# Nanobody swaps against a bacterial KTSC domain-containing protein

Target, a KTSC domain-containing protein: MRFEDVYFSKEDRYSIGLETDSGRYYISIPVSNGLVDYEEYYAIDTEQYKLFLGNKSAAIPFVEACRRHEHDDLLIQKPGTNRGTPV

Starting nanobody binder, numbered sequentially along the chain: EVQLLESGGGEVQPGGSLRLSCAASGFTFSSYDMSWYRQAPGKQREWVSVIFSDEPTFYAESVKGRFTISRDNAKNTLYLQMSSLRAEDTAVYYCAKLGDESVPNPRLYWGQGTLVTVKP

Computed backbone of the complex, before any changes:
């Protein structure tokens, strides 16, 4: 898998990009389990990708839902038993 | 078979301009989002620009204001108009066909690339 960001929001702590091996669009958020920091990648469709690239505030409700684990079915990489929490 | 053939690369002086073309075949060109990527020697490939099938365009910050992506659906051709070229723009430029959201397993397709050299 190759996650390649096209946009990064420092203020809202998320990225938008494309997984270039499969062609899947994503939003990612940083998480930490206290030992390591890593990214959780959530698949989005083309209309979401286009909307979020054109209007960064439109992504915030989706990002916040990801932080509440409301989009776990969209995770490109399934979490392990030591899953981190959003940072 | 999806085929993407880039052309228009070459040597150019700093501040110069080039137009890249990508001839597409083997798919319904107008139905797919298209993108340009580039890879400088010894570096990872990086995204340059995207044009959606319904025509919104977006650019990497490093090229915004200098590069323009466009498409001609009647000619099945993707373009990249590059201006105000800098040495940092030296790379092999790749055309990419992006996945179709209406299929279960979208897949990227890549061209062979065209070399752009901006002389020091």
């Amino acid at each position: 898998m190759r996650f390649e960001d096209v946009y990064f929001s420092k203020e809202d702590r998320y990225s938008i990009g494309l997984e270039t091996d499969s062609g899947r669009y994503y939003i990612s958020i940083p998480v930490s389990n206290g030992l390591v920091d890593y990214e959780e990648y959530y698949a989005i469709d083309t209309e979401q990708y286009k909307l979020f690239l054109g209007n960064k505030s439109a992504a915030i409700p989706f990002v916040e839902a990801c932080r509440r684990h409301e989009h776990d079915d969209l995770l490109i990489q399934k979490p392990g038993t030591n899953r981190g929490t959003p940072v | 078979e999806v085929q993407l053939l880039e052309s228009g690369g070459g040597e150019v002086q700093p501040g110069g301009s080039l137009r890249l073309s990508c001839a597409a075949s083997g798919f319904t060109f107008s139905s797919y989002d298209m993108s340009w990527y580039r890879q400088a020697p010894g570096k990872q490939r990086e995204w340059v620009s995207v044009i959606f099938s319904d025509e919104p365009t977006f650019y990497a910050e490093s090229v915004k204001g200098r590069f323009t992506i466009s498409r001609d659906n009647a000619k099945n051709t993707l373009y990249l108009q590059m201006s105000s070229l800098r040495a940092e723009d030296t790379a092999v430029y790749y055309c990419a066909k992006l996945g179709d959201e209406s299929v279960p397993n979208p897949r990227l397709y890549w061209g062979q690339g065209t070399l752009v050299t901006v002389k020091p």

All structures and binding outcomes here are computed predictions, untested by experiment.

## Candidate 1: P106T

Problem: P106T is predicted to impair recognition of the target. True?

Solution: True, predicted recognition is severely impaired, so the starting sequence remains the working design. Pro106, in the binder's CDR3 loop, only grazes target Ser22, Gly23 and Arg24, yet with threonine the binder cannot be placed reliably. Such light contacts do not explain the loss, which may involve loop shape.

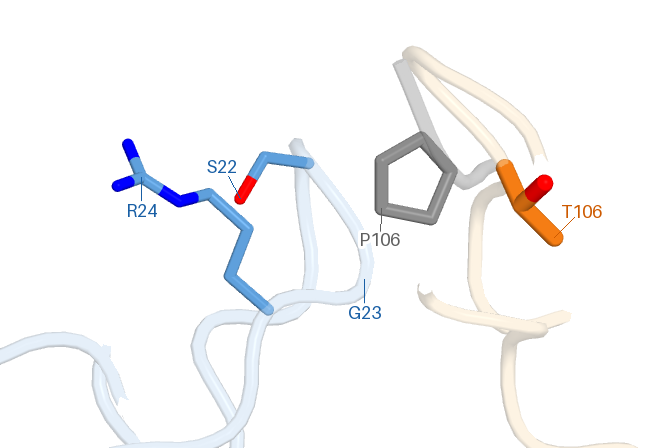
P106T is shown with the old side chain in gray, the new one in orange, and target Ser22, Gly23 and Arg24 in blue. In every panel, a dashed line is a polar contact in that particular model; the text counts only contacts that most of the models share.

## Candidate 2: L98I

Problem: Is L98I expected to increase affinity for the target?

Solution: No, a large decrease is expected. Binder Leu98, in CDR3, rests against target Tyr25, while the isoleucine variant has no dependable binding position. Isoleucine is similarly hydrophobic but branches nearer the backbone, which may spoil the fit against the ring.

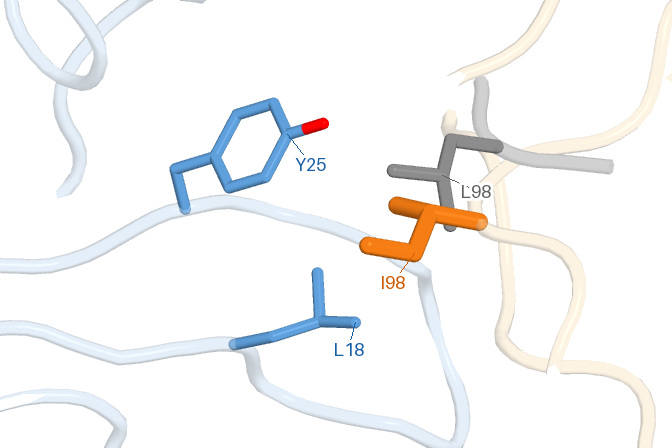
L98I is shown beside target Leu18 and Tyr25.

## Candidate 3: D33S

Problem: How should D33S rank against the working design in binding the target?

Solution: Far below it, by prediction. Binder Asp33, in CDR1, lightly brushes target Tyr25 and Thr46, and with serine the modeled complex becomes uncertain. The contacts offer no clear explanation, though the smaller side chain may leave space unfilled.

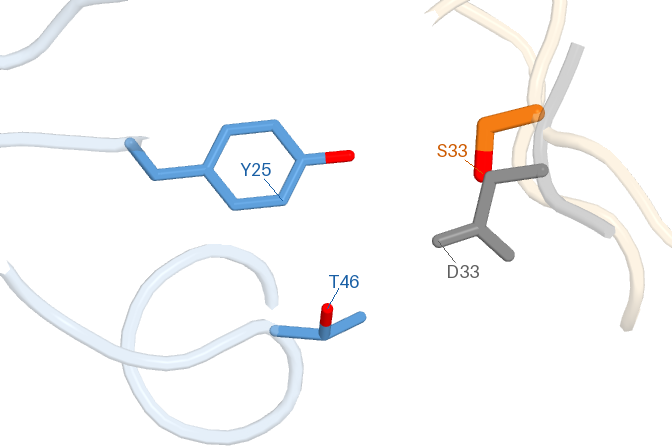
D33S is shown near target Tyr25 and Thr46.

## Candidate 4: F58M

Problem: Is F58M something I'd regret ordering, binding-wise?

Solution: Probably, as predicted binding gets much worse. Binder Phe58, in CDR2, lies against target Leu53 and Gly54 on a helix. Glycine has no side chain, leaving a surface that a flat ring can cover. Flexible methionine may cover it poorly, and the variant has no convincing placement.

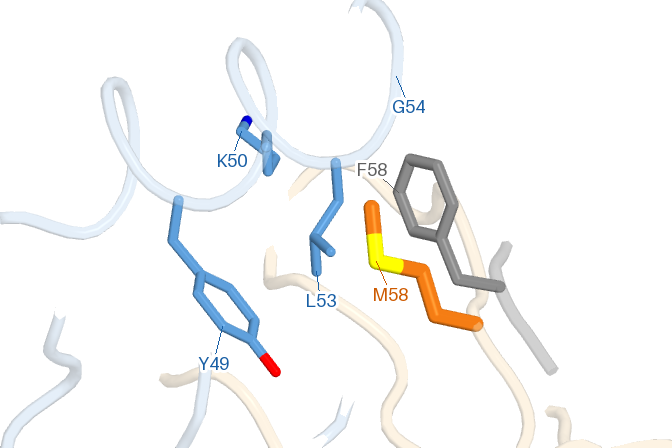
F58M is shown with target Tyr49, Lys50, Leu53 and Gly54.

## Candidate 5: F58V

Problem: With F58V, is binding tightened or loosened?

Solution: Greatly loosened, by the look of the prediction. The bound arrangement is unresolved, but valine is plausibly too short to reach across target Leu53 and Gly54 as the binder's phenylalanine does. Hydrophobicity alone seems insufficient here.

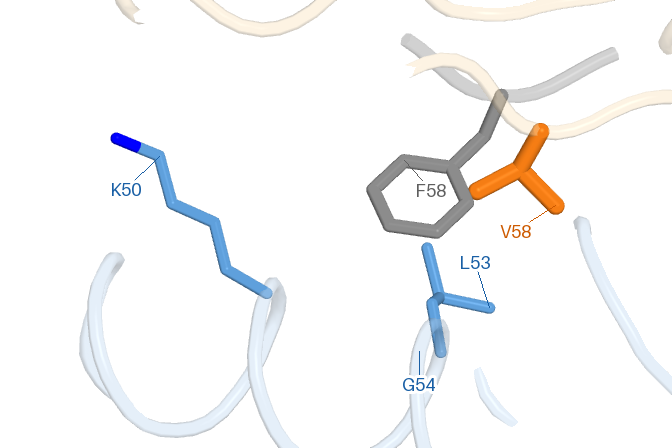
F58V is shown with target Lys50, Leu53 and Gly54.

## Candidate 6: F52L

Problem: F52L is predicted to impair recognition of the target. True?

Solution: True, and the predicted loss is large. Binder Phe52, in CDR2, nestles against Thr46, Tyr49 and Lys50 on the target helix. Leucine yields no trustworthy complex, perhaps because it cannot reproduce the ring's broad, flat fit.

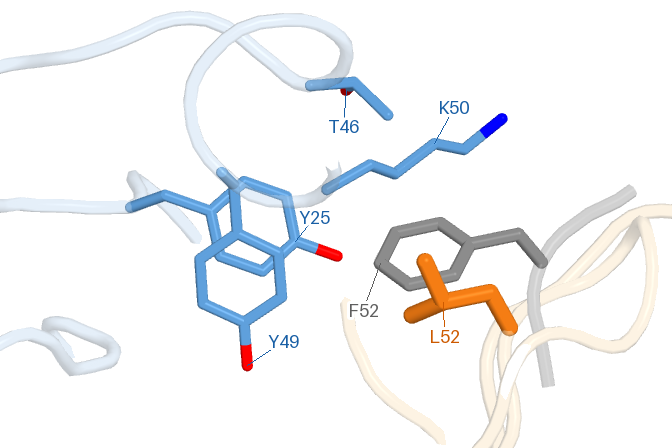
F52L is shown among target Tyr25, Thr46, Tyr49 and Lys50.

## Candidate 7: F52N

Problem: Is F52N expected to increase affinity?

Solution: No, a steep decrease is expected, and the binder's position becomes uncertain. Asparagine is small and polar, so it probably gives up the ring's packing against target Thr46, Tyr49 and Lys50 while being costlier to bury.

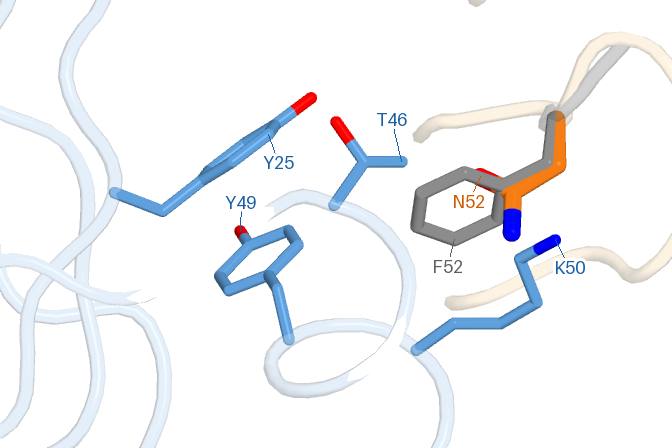
F52N is overlaid on the working design's pose, with target Tyr25, Thr46, Tyr49 and Lys50.

## Candidate 8: R107K

Problem: Where should R107K rank against the working design?

Solution: Far below it in predicted binding. Binder Arg107, in CDR3, makes only glancing contact with target Ser22. Lysine keeps the positive charge, yet gives no reliable complex. The target contacts do not account for this; arginine may help hold the binder's own loop in shape.

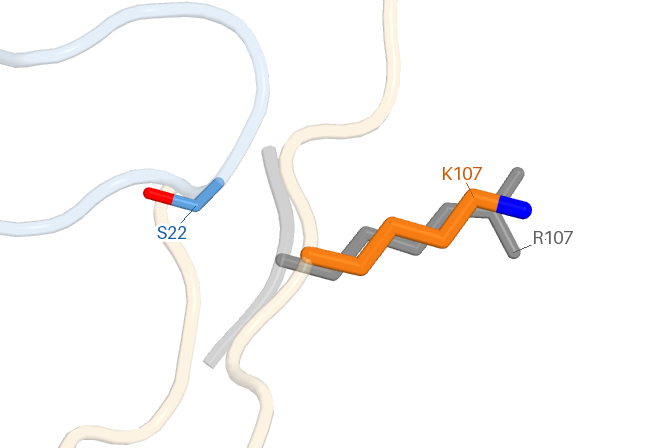
R107K is shown near target Ser22.

## Candidate 9: P106Y

Problem: Would I regret ordering P106Y, binding-wise?

Solution: Probably, since computed binding is far worse. Binder Pro106 skims target Ser22, Gly23 and Arg24, whereas the tyrosine variant cannot be positioned with confidence. A bulky, rigid ring may be hard to accommodate at this edge of the interface.

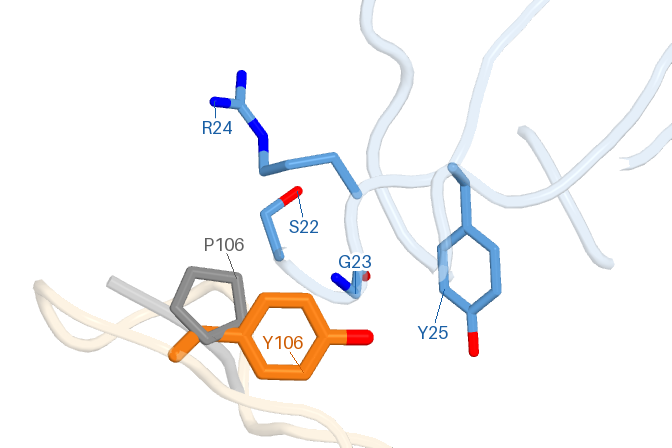
P106Y is overlaid on the working design's pose, with target Ser22, Gly23, Arg24 and Tyr25.

## Candidate 10: F52I

Problem: Does F52I tighten or loosen binding?

Solution: It loosens predicted binding sharply and leaves the complex ill defined. Like leucine, isoleucine keeps binder position 52 hydrophobic but apparently cannot match phenylalanine's shape against target Thr46, Tyr49 and Lys50.

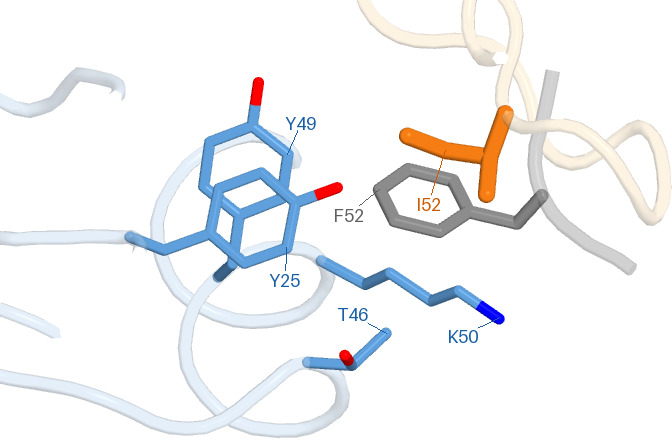
F52I is shown among target Tyr25, Thr46, Tyr49 and Lys50.

## Candidate 11: F58R

Problem: F58R is predicted to impair recognition of the target. True?

Solution: True, modeled recognition suffers badly, and no credible placement emerges. Arginine puts a flexible, charged side chain where binder Phe58 covers target Leu53 and Gly54, a patch that seems to offer nothing to balance the charge.

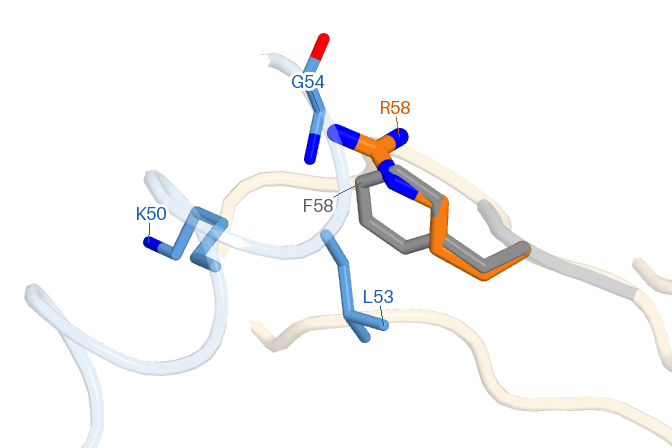
F58R is overlaid on the working design's pose, with target Lys50, Leu53 and Gly54.

## Candidate 12: L98M

Problem: Is L98M expected to raise affinity?

Solution: No, a large drop is expected. Binder Leu98 leans on target Tyr25, while methionine leaves the binding mode in doubt. Together with L98I, this suggests that leucine's particular branching matters. The working design is still the starting sequence.

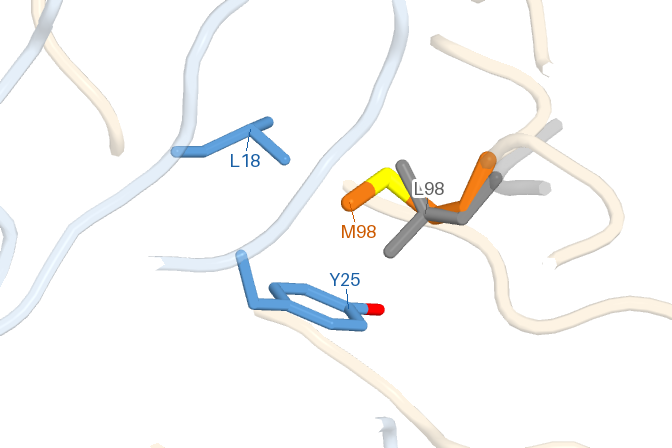
L98M is shown beside target Leu18 and Tyr25.

## Candidate 13: L108V

Problem: How should L108V rank against the working design?

Solution: Above it in predicted binding, so the swap is carried forward. Binder Leu108, in CDR3, sits against target Leu18, Thr20 and Gly23, while valine keeps only the Thr20 packing. Lost contacts do not themselves explain a gain, but the shorter side chain may ease crowding or steady the backbone.

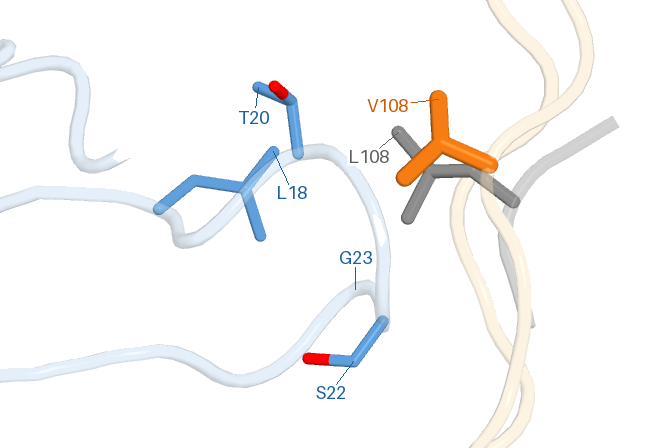
L108V is shown with target Leu18, Thr20, Ser22 and Gly23.

## Candidate 14: D33T

Problem: Is D33T something I'd regret ordering, binding-wise?

Solution: No, it improves predicted binding and joins L108V in the working design. Like aspartate, binder Thr33 only brushes target Tyr25 and Thr46, and the contact changes lie elsewhere. Binder Phe52 gains packing against target Leu53, binder Leu98 reaches target Leu18, and binder Asp54 no longer lies close to the similarly charged target Glu47.

Threonine may help its neighbors settle. Since serine fares so poorly, albeit before L108V, the extra methyl group is a likelier cause than removal of the charge alone.

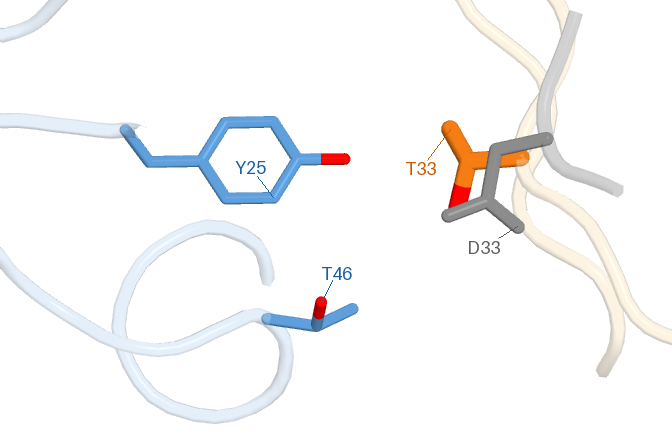
D33T is shown near target Tyr25 and Thr46.

## Candidate 15: F52Y

Problem: With F52Y, is binding tightened or loosened?

Solution: Greatly loosened, according to the prediction, so the swap is dropped. Binder Phe52 now fits against target Thr46, Tyr49, Lys50 and Leu53, but tyrosine gives no dependable arrangement. Its added hydroxyl may lack room or a hydrogen-bond partner, so an aromatic ring alone appears insufficient.

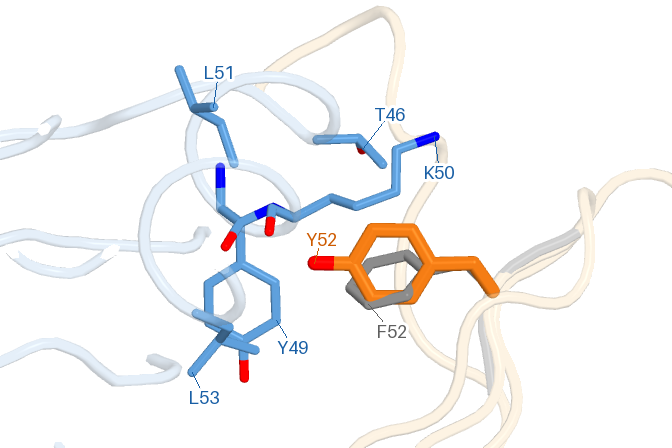
F52Y is overlaid on the working design's pose, with target Thr46, Tyr49, Lys50, Leu51 and Leu53.

## Candidate 16: P106L

Problem: P106L is predicted to impair recognition of the target. True?

Solution: Not true; predicted recognition stays about steady, and the working design keeps Pro106. Proline grazes target Ser22 and Gly23, whereas leucine's backbone forms a hydrogen bond with that of target Ser22. Meanwhile, binder Glu101 loses its packing against target Asp45 and a hydrogen bond to target Thr46, and approaches the negative charge of target Glu47. These changes may cancel out. Proline is evidently not essential in this version of the binder.

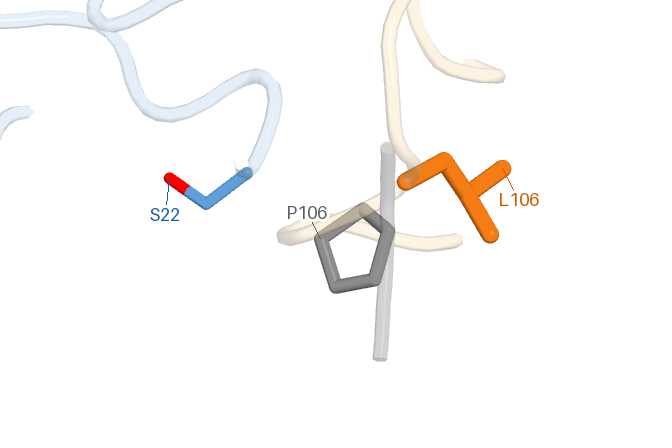
P106L is shown beside target Ser22.

## Candidate 17: G99P

Problem: Is G99P expected to increase affinity for the target?

Solution: Yes, an increase is expected, and the swap is kept. Binder Gly99, in CDR3, scarcely reaches target Gly23 and Tyr25. Proline presses against both and against target Leu18, while its backbone forms a hydrogen bond to target Tyr25. The ring probably fills open space over this largely nonpolar patch and may also stiffen the loop.

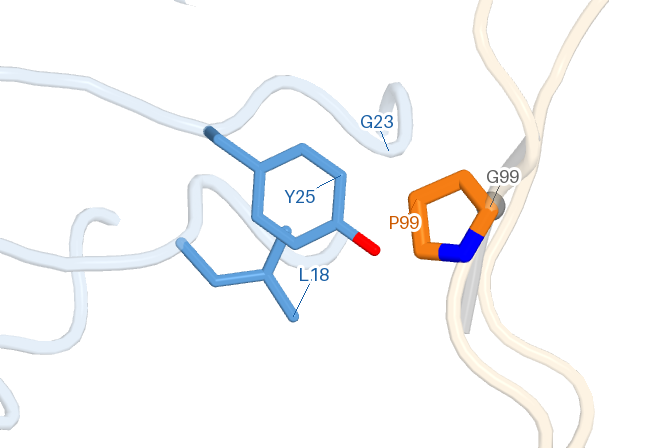
G99P is shown with target Leu18, Gly23 and Tyr25.

## D33T, G99P and L108V together

The best design overall carries D33T, G99P and L108V. Its predicted binding is far better than that of the starting sequence, and its interface is modeled with confidence.

Final binder: EVQLLESGGGEVQPGGSLRLSCAASGFTFSSYTMSWYRQAPGKQREWVSVIFSDEPTFYAESVKGRFTISRDNAKNTLYLQMSSLRAEDTAVYYCAKLPDESVPNPRVYWGQGTLVTVKP

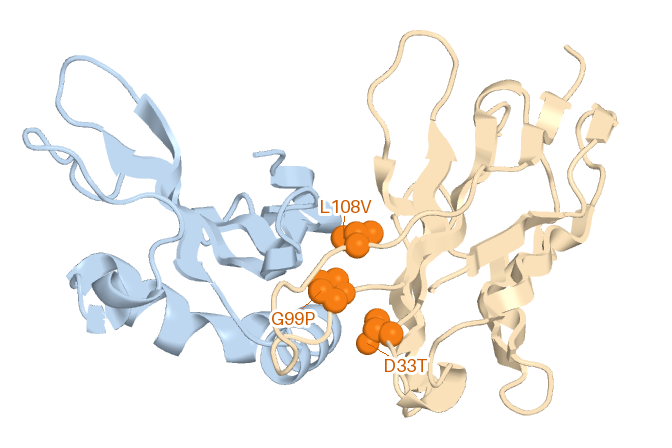
The final complex is shown with the target in pale blue, the binder in pale orange, and the D33T, G99P and L108V side chains as orange spheres.

## What this target wants from a binder

On the target helix, the predictions favor phenylalanine at binder positions 52 and 58. Phe52 meets target Thr46, Tyr49, Lys50 and Leu53, and Phe58 covers target Leu53 and Gly54.

Over the target patch formed by Leu18, Thr20, Gly23 and Tyr25, they favor closely fitting nonpolar side chains in CDR3: Leu98, Pro99 and Val108. Binder Thr33 and Arg107 are also preferred, despite little direct contact.

Several unswapped binder residues complete the modeled interface, though their importance is untested. Arg45 and Asp54 form salt bridges with target Glu4 and Lys50, respectively, and binder Glu101 hydrogen-bonds to target Thr46. Binder Trp47 rests on target Val6, and binder Trp110 on target Thr20.

The predictions argue against replacing either binder phenylalanine or Leu98, even with similar side chains. They also disfavor serine at binder position 33, lysine at 107, and threonine or tyrosine at 106, where leucine is tolerated. Overall, they favor a precise fit over general chemical resemblance, and caution even where a residue hardly meets the target.